The target, a flavodoxin family protein from a Chloroflexota bacterium, posed a mixed chemical problem. Its site placed exposed hydrophobic side chains beside loops bearing arginines and accessible backbone groups, so a binder had to cover a greasy surface while finding partners for polar atoms close by.

Target sequence: MKALVVYDSKYGNTERIARAIAGGLGDAALRHVADVRAEDVDNADLLVVGSPTQGGRPTPALLALLDRLREEDLKGKDVAAFDTRIDGRHRNFLVRGFLGVIGYAAPRIARRLEAKGGRRAAAPEGFVVEATEGPLRAGEEQRAETWAKALPRAALNR

Starting minibinder, 87 residues: HELQELLAAFREEVENIVRNRTSAFMKVLIKFEAEIEEKEAQGEGGEEAVRRTIEEFAKLFSVFLESLRKDIEDAEQLFLERVEEHQ

Predicted starting complex, target first:
Amino acid sequence: MKALVVYDSKYGNTERIARAIAGGLGDAALRHVADVRAEDVDNADLLVVGSPTQGGRPTPALLALLDRLREEDLKGKDVAAFDTRIDGRHRNFLVRGFLGVIGYAAPRIARRLEAKGGRRAAAPEGFVVEATEGPLRAGEEQRAETWAKALPRAALNR
Amino acid sequence: HELQELLAAFREEVENIVRNRTSAFMKVLIKFEAEIEEKEAQGEGGEEAVRRTIEEFAKLFSVFLESLRKDIEDAEQLFLERVEEHQ
Repeated sequence: MKALVVYDSKYGNTERIARAIAGGLGDAALRHVADVRAEDVDNADLLVVGSPTQGGRPTPALLALLDRLREEDLKGKDVAAFDTRIDGRHRNFLVRGFLGVIGYAAPRIARRLEAKGGRRAAAPEGFVVEATEGPLRAGEEQRAETWAKALPRAALNR
Repeated sequence: HELQELLAAFREEVENIVRNRTSAFMKVLIKFEAEIEEKEAQGEGGEEAVRRTIEEFAKLFSVFLESLRKDIEDAEQLFLERVEEHQ
């Protein structure tokens, strides 16, 4: 199984998660959104895409990449999405309520990948930053590696 | 296909409006979270202060929603004008 990890990152936190995911997959190609080529996508059996969450959404550059794909470009490929996010679970009801309404980047990424023909390999996953610029919560890189190791098995069992 | 390009530009504009407005308001919300926590630490005297803080938040949230609505309506109007020019 050939894997490709595509990411955008503003402060480096999402890049660190993407590198951990690529490490967990083993022999995965890793590309920043600006460096992705058509043949990178064409060669991949598993495509993992991630972005920081900005107002509930992926970065504009990542959305532009996804919107350039045609409806069948990901046919026959397994896809997974991730984001970096501020965690609402230990926040007061105002923050939890607002985050519940605006959402996160990864589900939006996953829906776009599926709309382009991809088959979801796993539920969208979020990795926690303590603030907009970081740092990542302790342990999130290890959690990302573990999540990634499960992706090929989940794709095979589908 | 020129209509498809106009629609794509409109969708991108709306995405940016939502992203920018909600990101900015998230900063406001975090400040209100901290303010509420501080006033809760005041014990019994803090309950009225917390209520007033929540009322202030509700006003700012209403402004946020109205600004979001207005920005999207402005983008929609511009899109419709461009479609009419395209014929």

Every structure and binding effect described here was predicted by computation, and none was measured.

The binder's first helix supplied most of the starting interface. Its E15, V18, R19 and S23 met the target loop around G55 and R57, its T22, F25, M26 and L29 surrounded target F98, and its E33 reached target R91 and N92. Binder F57, F61 and F64 added packing from the second helix. Each swap was made in the binder, and each variant was compared with the baseline, the best design up to that point.

## Variant 1: E15A

E15A decreased predicted affinity. The glutamate had formed salt bridges with target R57 and R112 and rested against target L63. The variant could not be placed reliably, but loss of the charge pairing was a plausible cause.

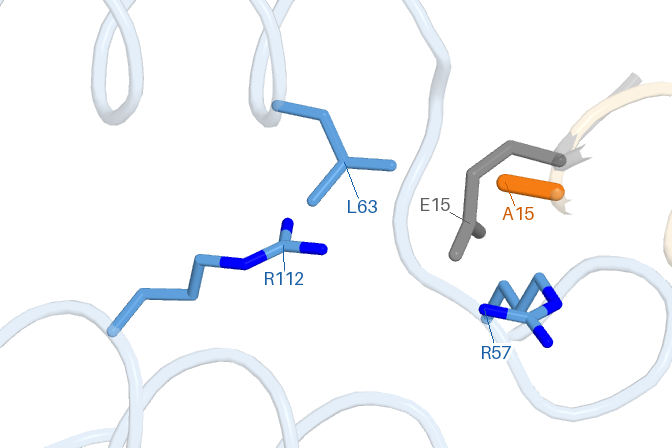
E15A beside target R57, L63 and R112, with the old side chain gray, the new one orange and target residues blue. Throughout, dashed lines are the polar contacts of just the one model drawn; some don't hold up in repeat predictions, and the text doesn't count them.

## Variant 2: E33W and F57A

With E33W and F57A, predicted binding was much weaker. Binder E33 had paired with target R91 and hydrogen-bonded to the backbone of target N92, while binder F57 covered target L94. Tryptophan lacks the charge and alanine the reach for these roles. No dependable pose emerged, and the two effects could not be separated.

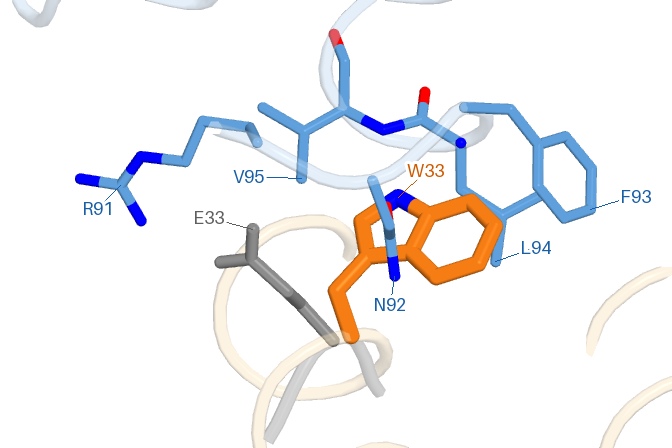
E33W laid onto the earlier pose, near target R91, N92 and V95.

## Variant 3: T22Q and F57V

The variant carrying T22Q and F57V was far inferior by the score. Binder T22 had nestled among target G55, F98 and I102, where a longer glutamine may not fit, and valine may have fallen short of target L94. With the binding geometry uncertain, either swap could have been responsible.

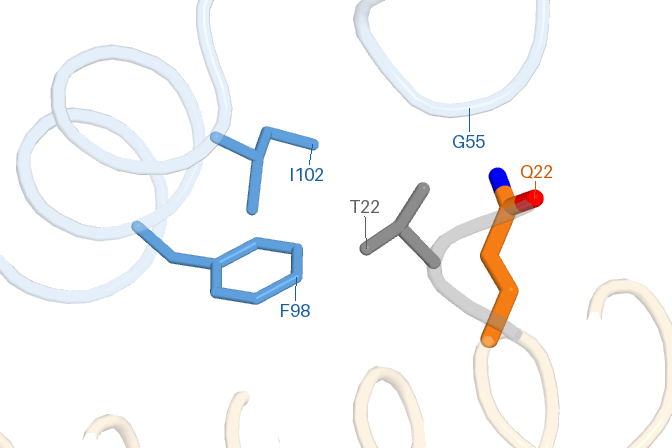
T22Q with target G55, F98 and I102.

## Variant 4: E15G and F61I

The predicted effect of E15G with F61I was negative. Glycine removed the acid facing target R57 and R112, and it also tends to loosen helices. Isoleucine replaced a ring that had lain against target F98. No trustworthy model of the complex was available to apportion the loss.

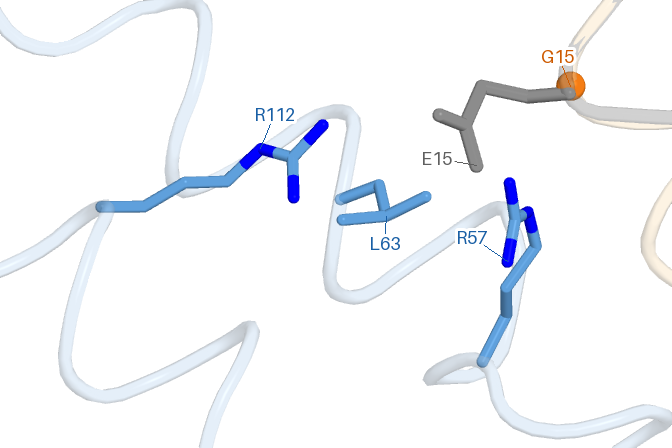
E15G superimposed on the earlier pose, with target R57, L63 and R112.

## Variant 5: R19E

R19E sharply decreased predicted affinity. The arginine had stretched along target Q54 and P60 and hydrogen-bonded to the backbone of target P58. Glutamate is shorter and its side chain cannot donate to a backbone carbonyl, which may explain why the variant found no convincing placement despite the positive charges nearby.

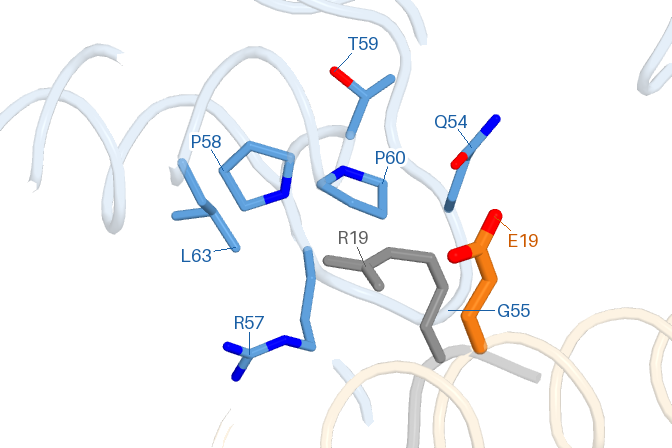
R19E with target Q54, R57, P58 and P60.

## Variant 6: E48A and E84A

E48A and E84A left predicted binding essentially unchanged. Neither second-helix position engaged the target consistently, before or after, so these charges appeared unimportant to the interface. The starting design remained the baseline.

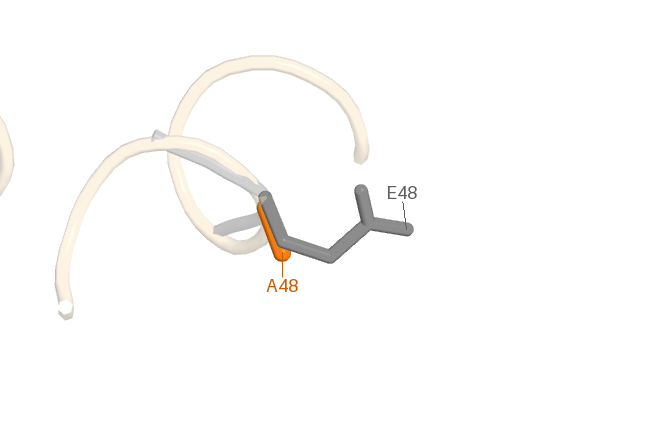
E48A, with no target residue close enough to draw.

## Variant 7: E15Q

The E15Q variant was expected to be a weaker binder. Glutamine keeps roughly the size and polarity of glutamate but cannot form salt bridges with target R57 and R112. Although its pose was unresolved, the result agreed with the alanine and glycine variants in suggesting that binder position 15 needed negative charge.

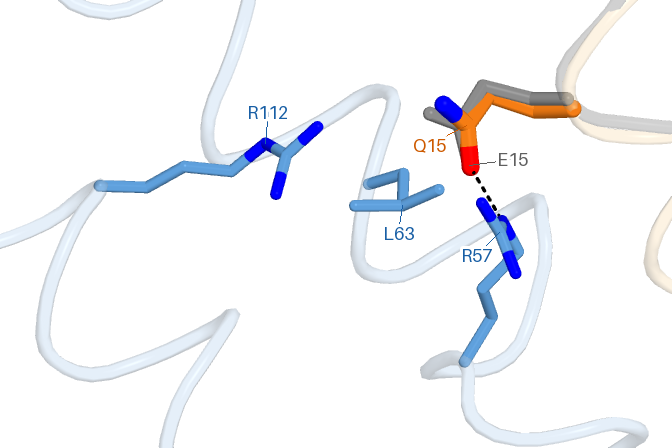
E15Q with target R57, L63 and R112.

## Variant 8: M26L

M26L greatly increased predicted affinity. Leucine lay against target F98 and L99, just as methionine had, while binder F32 took over from binder L29 in touching target L94. The contacts alone did not explain so large a gain, though the branched, less flexible leucine may have filled the same hydrophobic space at a lower entropic cost. This variant became the baseline.

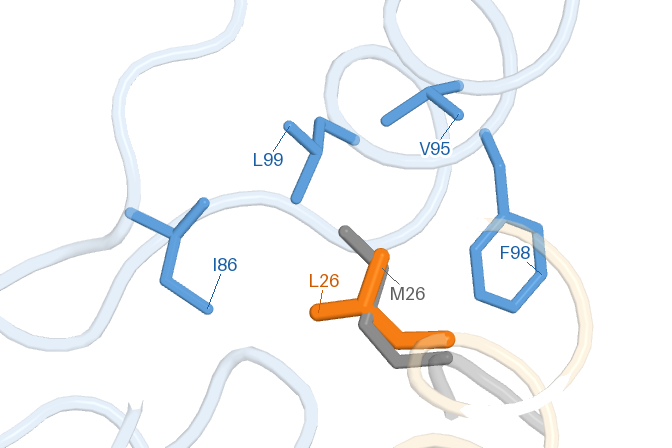
M26L among target I86, V95, F98 and L99.

## Variant 9: I30F

I30F weakened predicted binding. Isoleucine had only grazed target I86 and R91, whereas phenylalanine pressed against both and against target V95. Binder L26 also reached target I102, and binder L29 replaced F32 against target L94. The added contact brought no benefit, perhaps because the bulky ring disturbed the neighbouring fit.

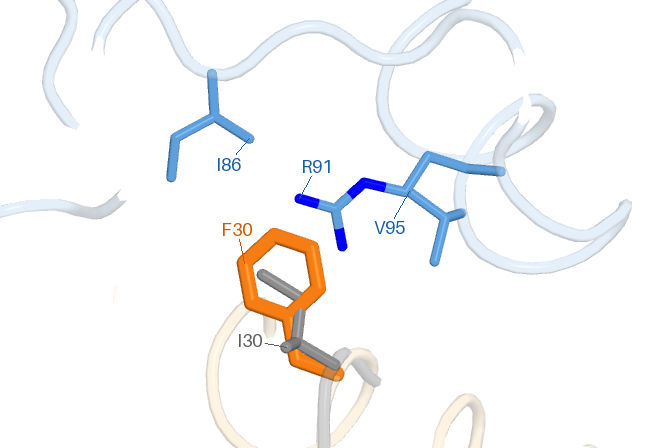
I30F with target I86, R91 and V95.

## Variant 10: E15D and F64Y

Together, E15D and F64Y were superior by the score. The shorter aspartate kept the salt bridge to target R57, but gave up packing against it and pairing with target R112. Tyrosine preserved the ring contact with target F98 while adding a hydroxyl. These contacts did not account for the gain, and neither swap was tested alone. Both entered the baseline.

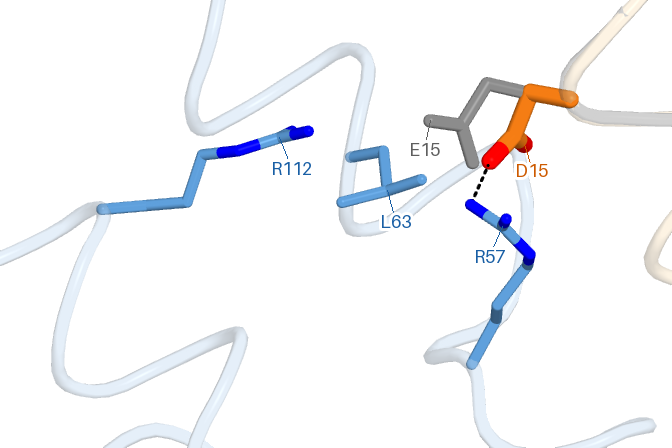
E15D with target R57, L63 and R112.

## Variant 11: E33P and I36M

E33P with I36M had a strongly negative predicted effect. The binder adopted a different pose, losing the hold of its E33 on target R91, N92 and V95 and the faint touch of its I36 on target N92. Neither new residue made lasting contact. Proline both removes the acid and disrupts helices, making it the likelier cause, though it was not isolated.

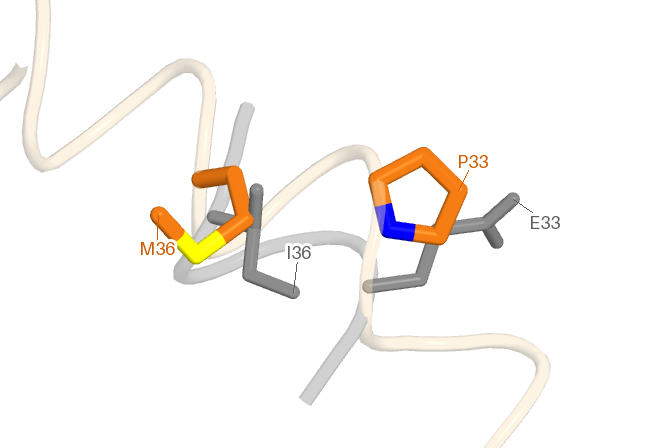
E33P and I36M, with the old binder laid onto the new pose and no target residue near enough to draw.

## Variant 12: F25Y and I30V

Predicted binding after F25Y and I30V was much weaker. The pose shifted, with tyrosine still against target F98, while valine lost the packing on target I86 and merely brushed target R91 and V95. A hydroxyl in hydrophobic surroundings, a gap left by the smaller side chain, or both could have been costly.

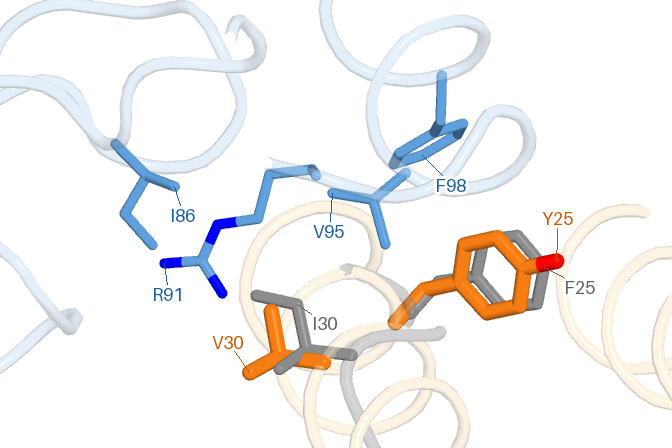
F25Y and I30V with target I86, R91, V95 and F98.

## Variant 13: I30A and F57V

Combining I30A with F57V caused a large decrease in predicted affinity. Both swaps shortened hydrophobic side chains, which had met target I86 and L94 respectively, and the complex could no longer be modelled with confidence. Lost packing was a reasonable inference, but each swap's share was unknown.

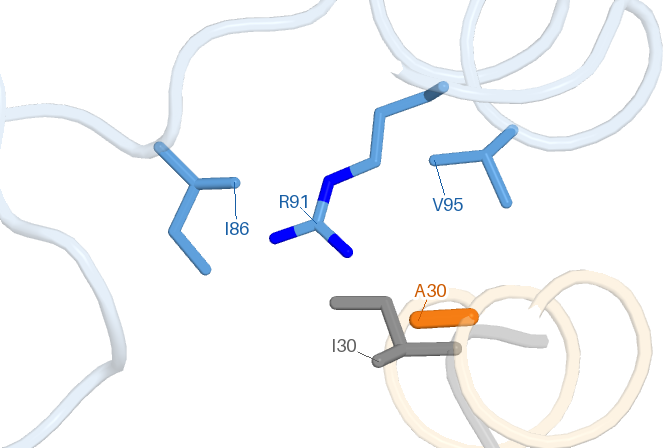
I30A overlaid on the earlier pose, near target I86, R91 and V95.

## Variant 14: T53M

The predicted effect of T53M was neutral. Threonine on the second helix had made no persistent contact, whereas methionine reached target F93 and L94. Binder F32 meanwhile lost its contact with target L94, so gain and loss may have cancelled. The swap was not retained.

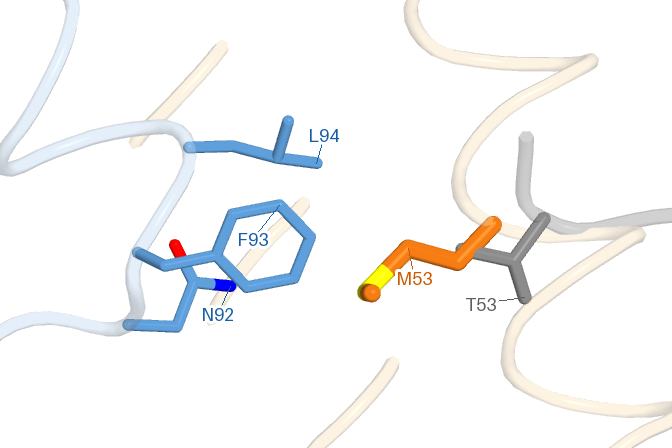
T53M with target N92, F93 and L94.

## Variant 15: T22N and I72L

With T22N and I72L, the design was expected to be a stronger binder. Asparagine kept the packing against target G55, F98 and I102 and added a hydrogen bond to the G55 backbone. Its short amide may have suited a space that the longer glutamine did not. Binder position 72 stayed out of steady contact, so the new bond was the more visible explanation, although leucine could have helped within the binder. Both swaps were carried forward.

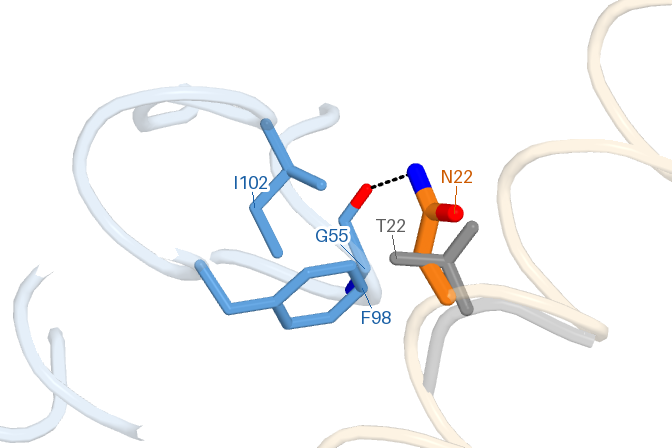
T22N with target G55, F98 and I102.

## Variant 16: L29K and Y64F

L29K with Y64F was far inferior to the baseline by the score. Binder L29 had covered target V95 and F98, but lysine found no stable partner in the different pose that resulted. Binder F64 touched target F98 and V101. Since phenylalanine had been compatible with the original pose, a charge facing the hydrophobic patch was the more probable, though unproven, cause.

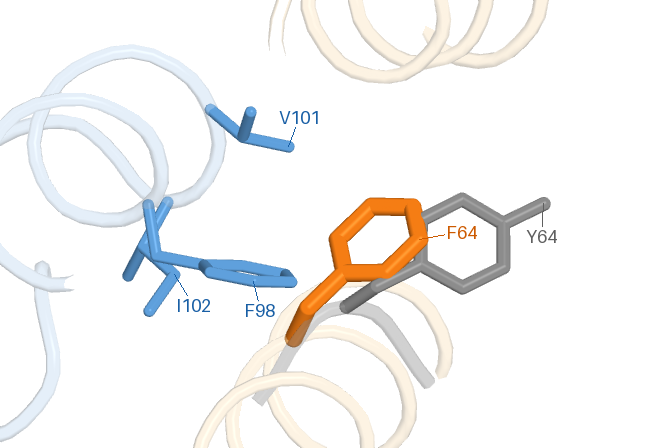
Y64F with target F98, V101 and I102, the old binder laid onto the new pose.

## Variant 17: I30F

I30F, applied to the updated baseline, again decreased predicted affinity. Isoleucine now rested on target V95, and phenylalanine extended this to target I86 and R91, while binder F61 gained contact with target F98. The repeated result suggested that the ring fitted poorly here, although the contacts revealed no specific fault.

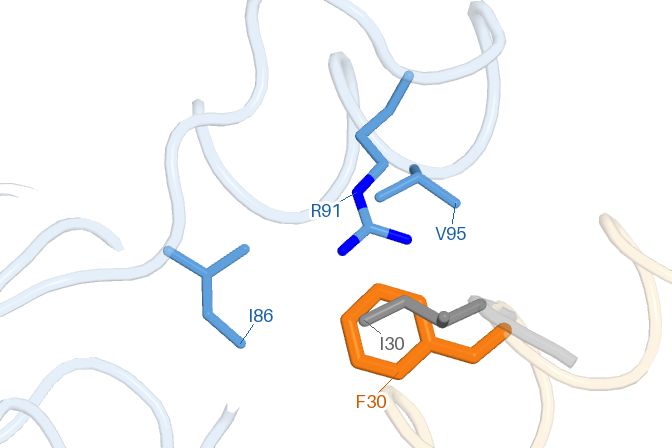
I30F beside target I86, R91 and V95.

## Variant 18: L26P and E33D

L26P and E33D made predicted binding far weaker. The binder sat differently, without the packing of its L26 on target F98 and L99 or the polar links of its E33 to target R91 and N92. Neither replacement held on to the target. Proline may have distorted the first helix and aspartate may have been too short, but the pair did not distinguish these causes.

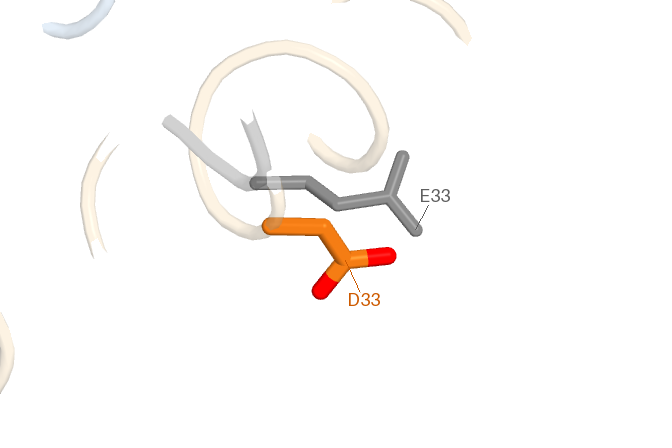
E33D, with the old binder laid onto the new pose and no target residue within drawing range.

## Final design and site preferences

The best design was variant 15, which carried E15D, T22N, M26L, F64Y and I72L. Its predicted binding was much stronger than that of the start, and its interface was modelled with confidence.

Final sequence: HELQELLAAFREEVDNIVRNRNSAFLKVLIKFEAEIEEKEAQGEGGEEAVRRTIEEFAKLFSVYLESLRKDLEDAEQLFLERVEEHQ

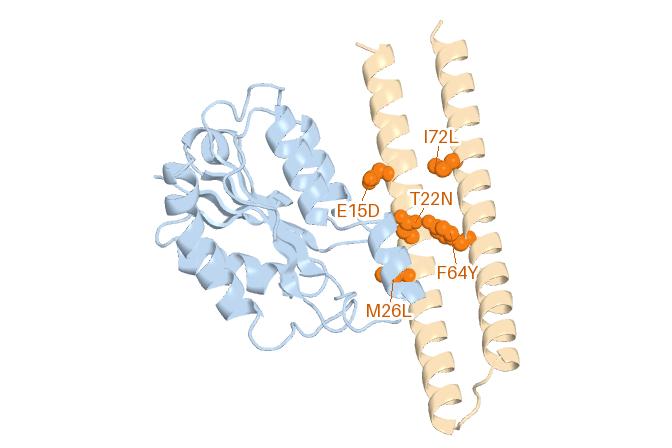
The final complex, with the target pale blue, the binder pale orange and the side chains that differ from the start as orange spheres.

The predictions favored an unbroken helix with a hydrophobic centre and polar anchors at either end. At the centre, binder F25, L26 and L29 gathered around target F98, supported by an aromatic residue at binder position 64. Leucine at 26 was the only gain traced to a single swap. Alongside, binder F32 and F57 covered target L94, and the mid-sized isoleucine fared best at binder position 30.

At one end, the preferred binder had an acid at 15 for target R57, arginine at 19 for the backbone of target P58, and the small polar N22 and S23 for the backbone of target G55. At the other, binder E33 engaged target R91 and N92.

The predictions disfavored neutralising binder position 15, reversing the charge at 19 and placing phenylalanine at 30. On the less direct evidence of paired swaps, they also argued against proline in the first helix, glutamine at 22, tyrosine at 25, lysine at 29, smaller residues at 30 or 57, and replacement of E33. Matching shape and charge appeared to matter more than simply touching more of the target.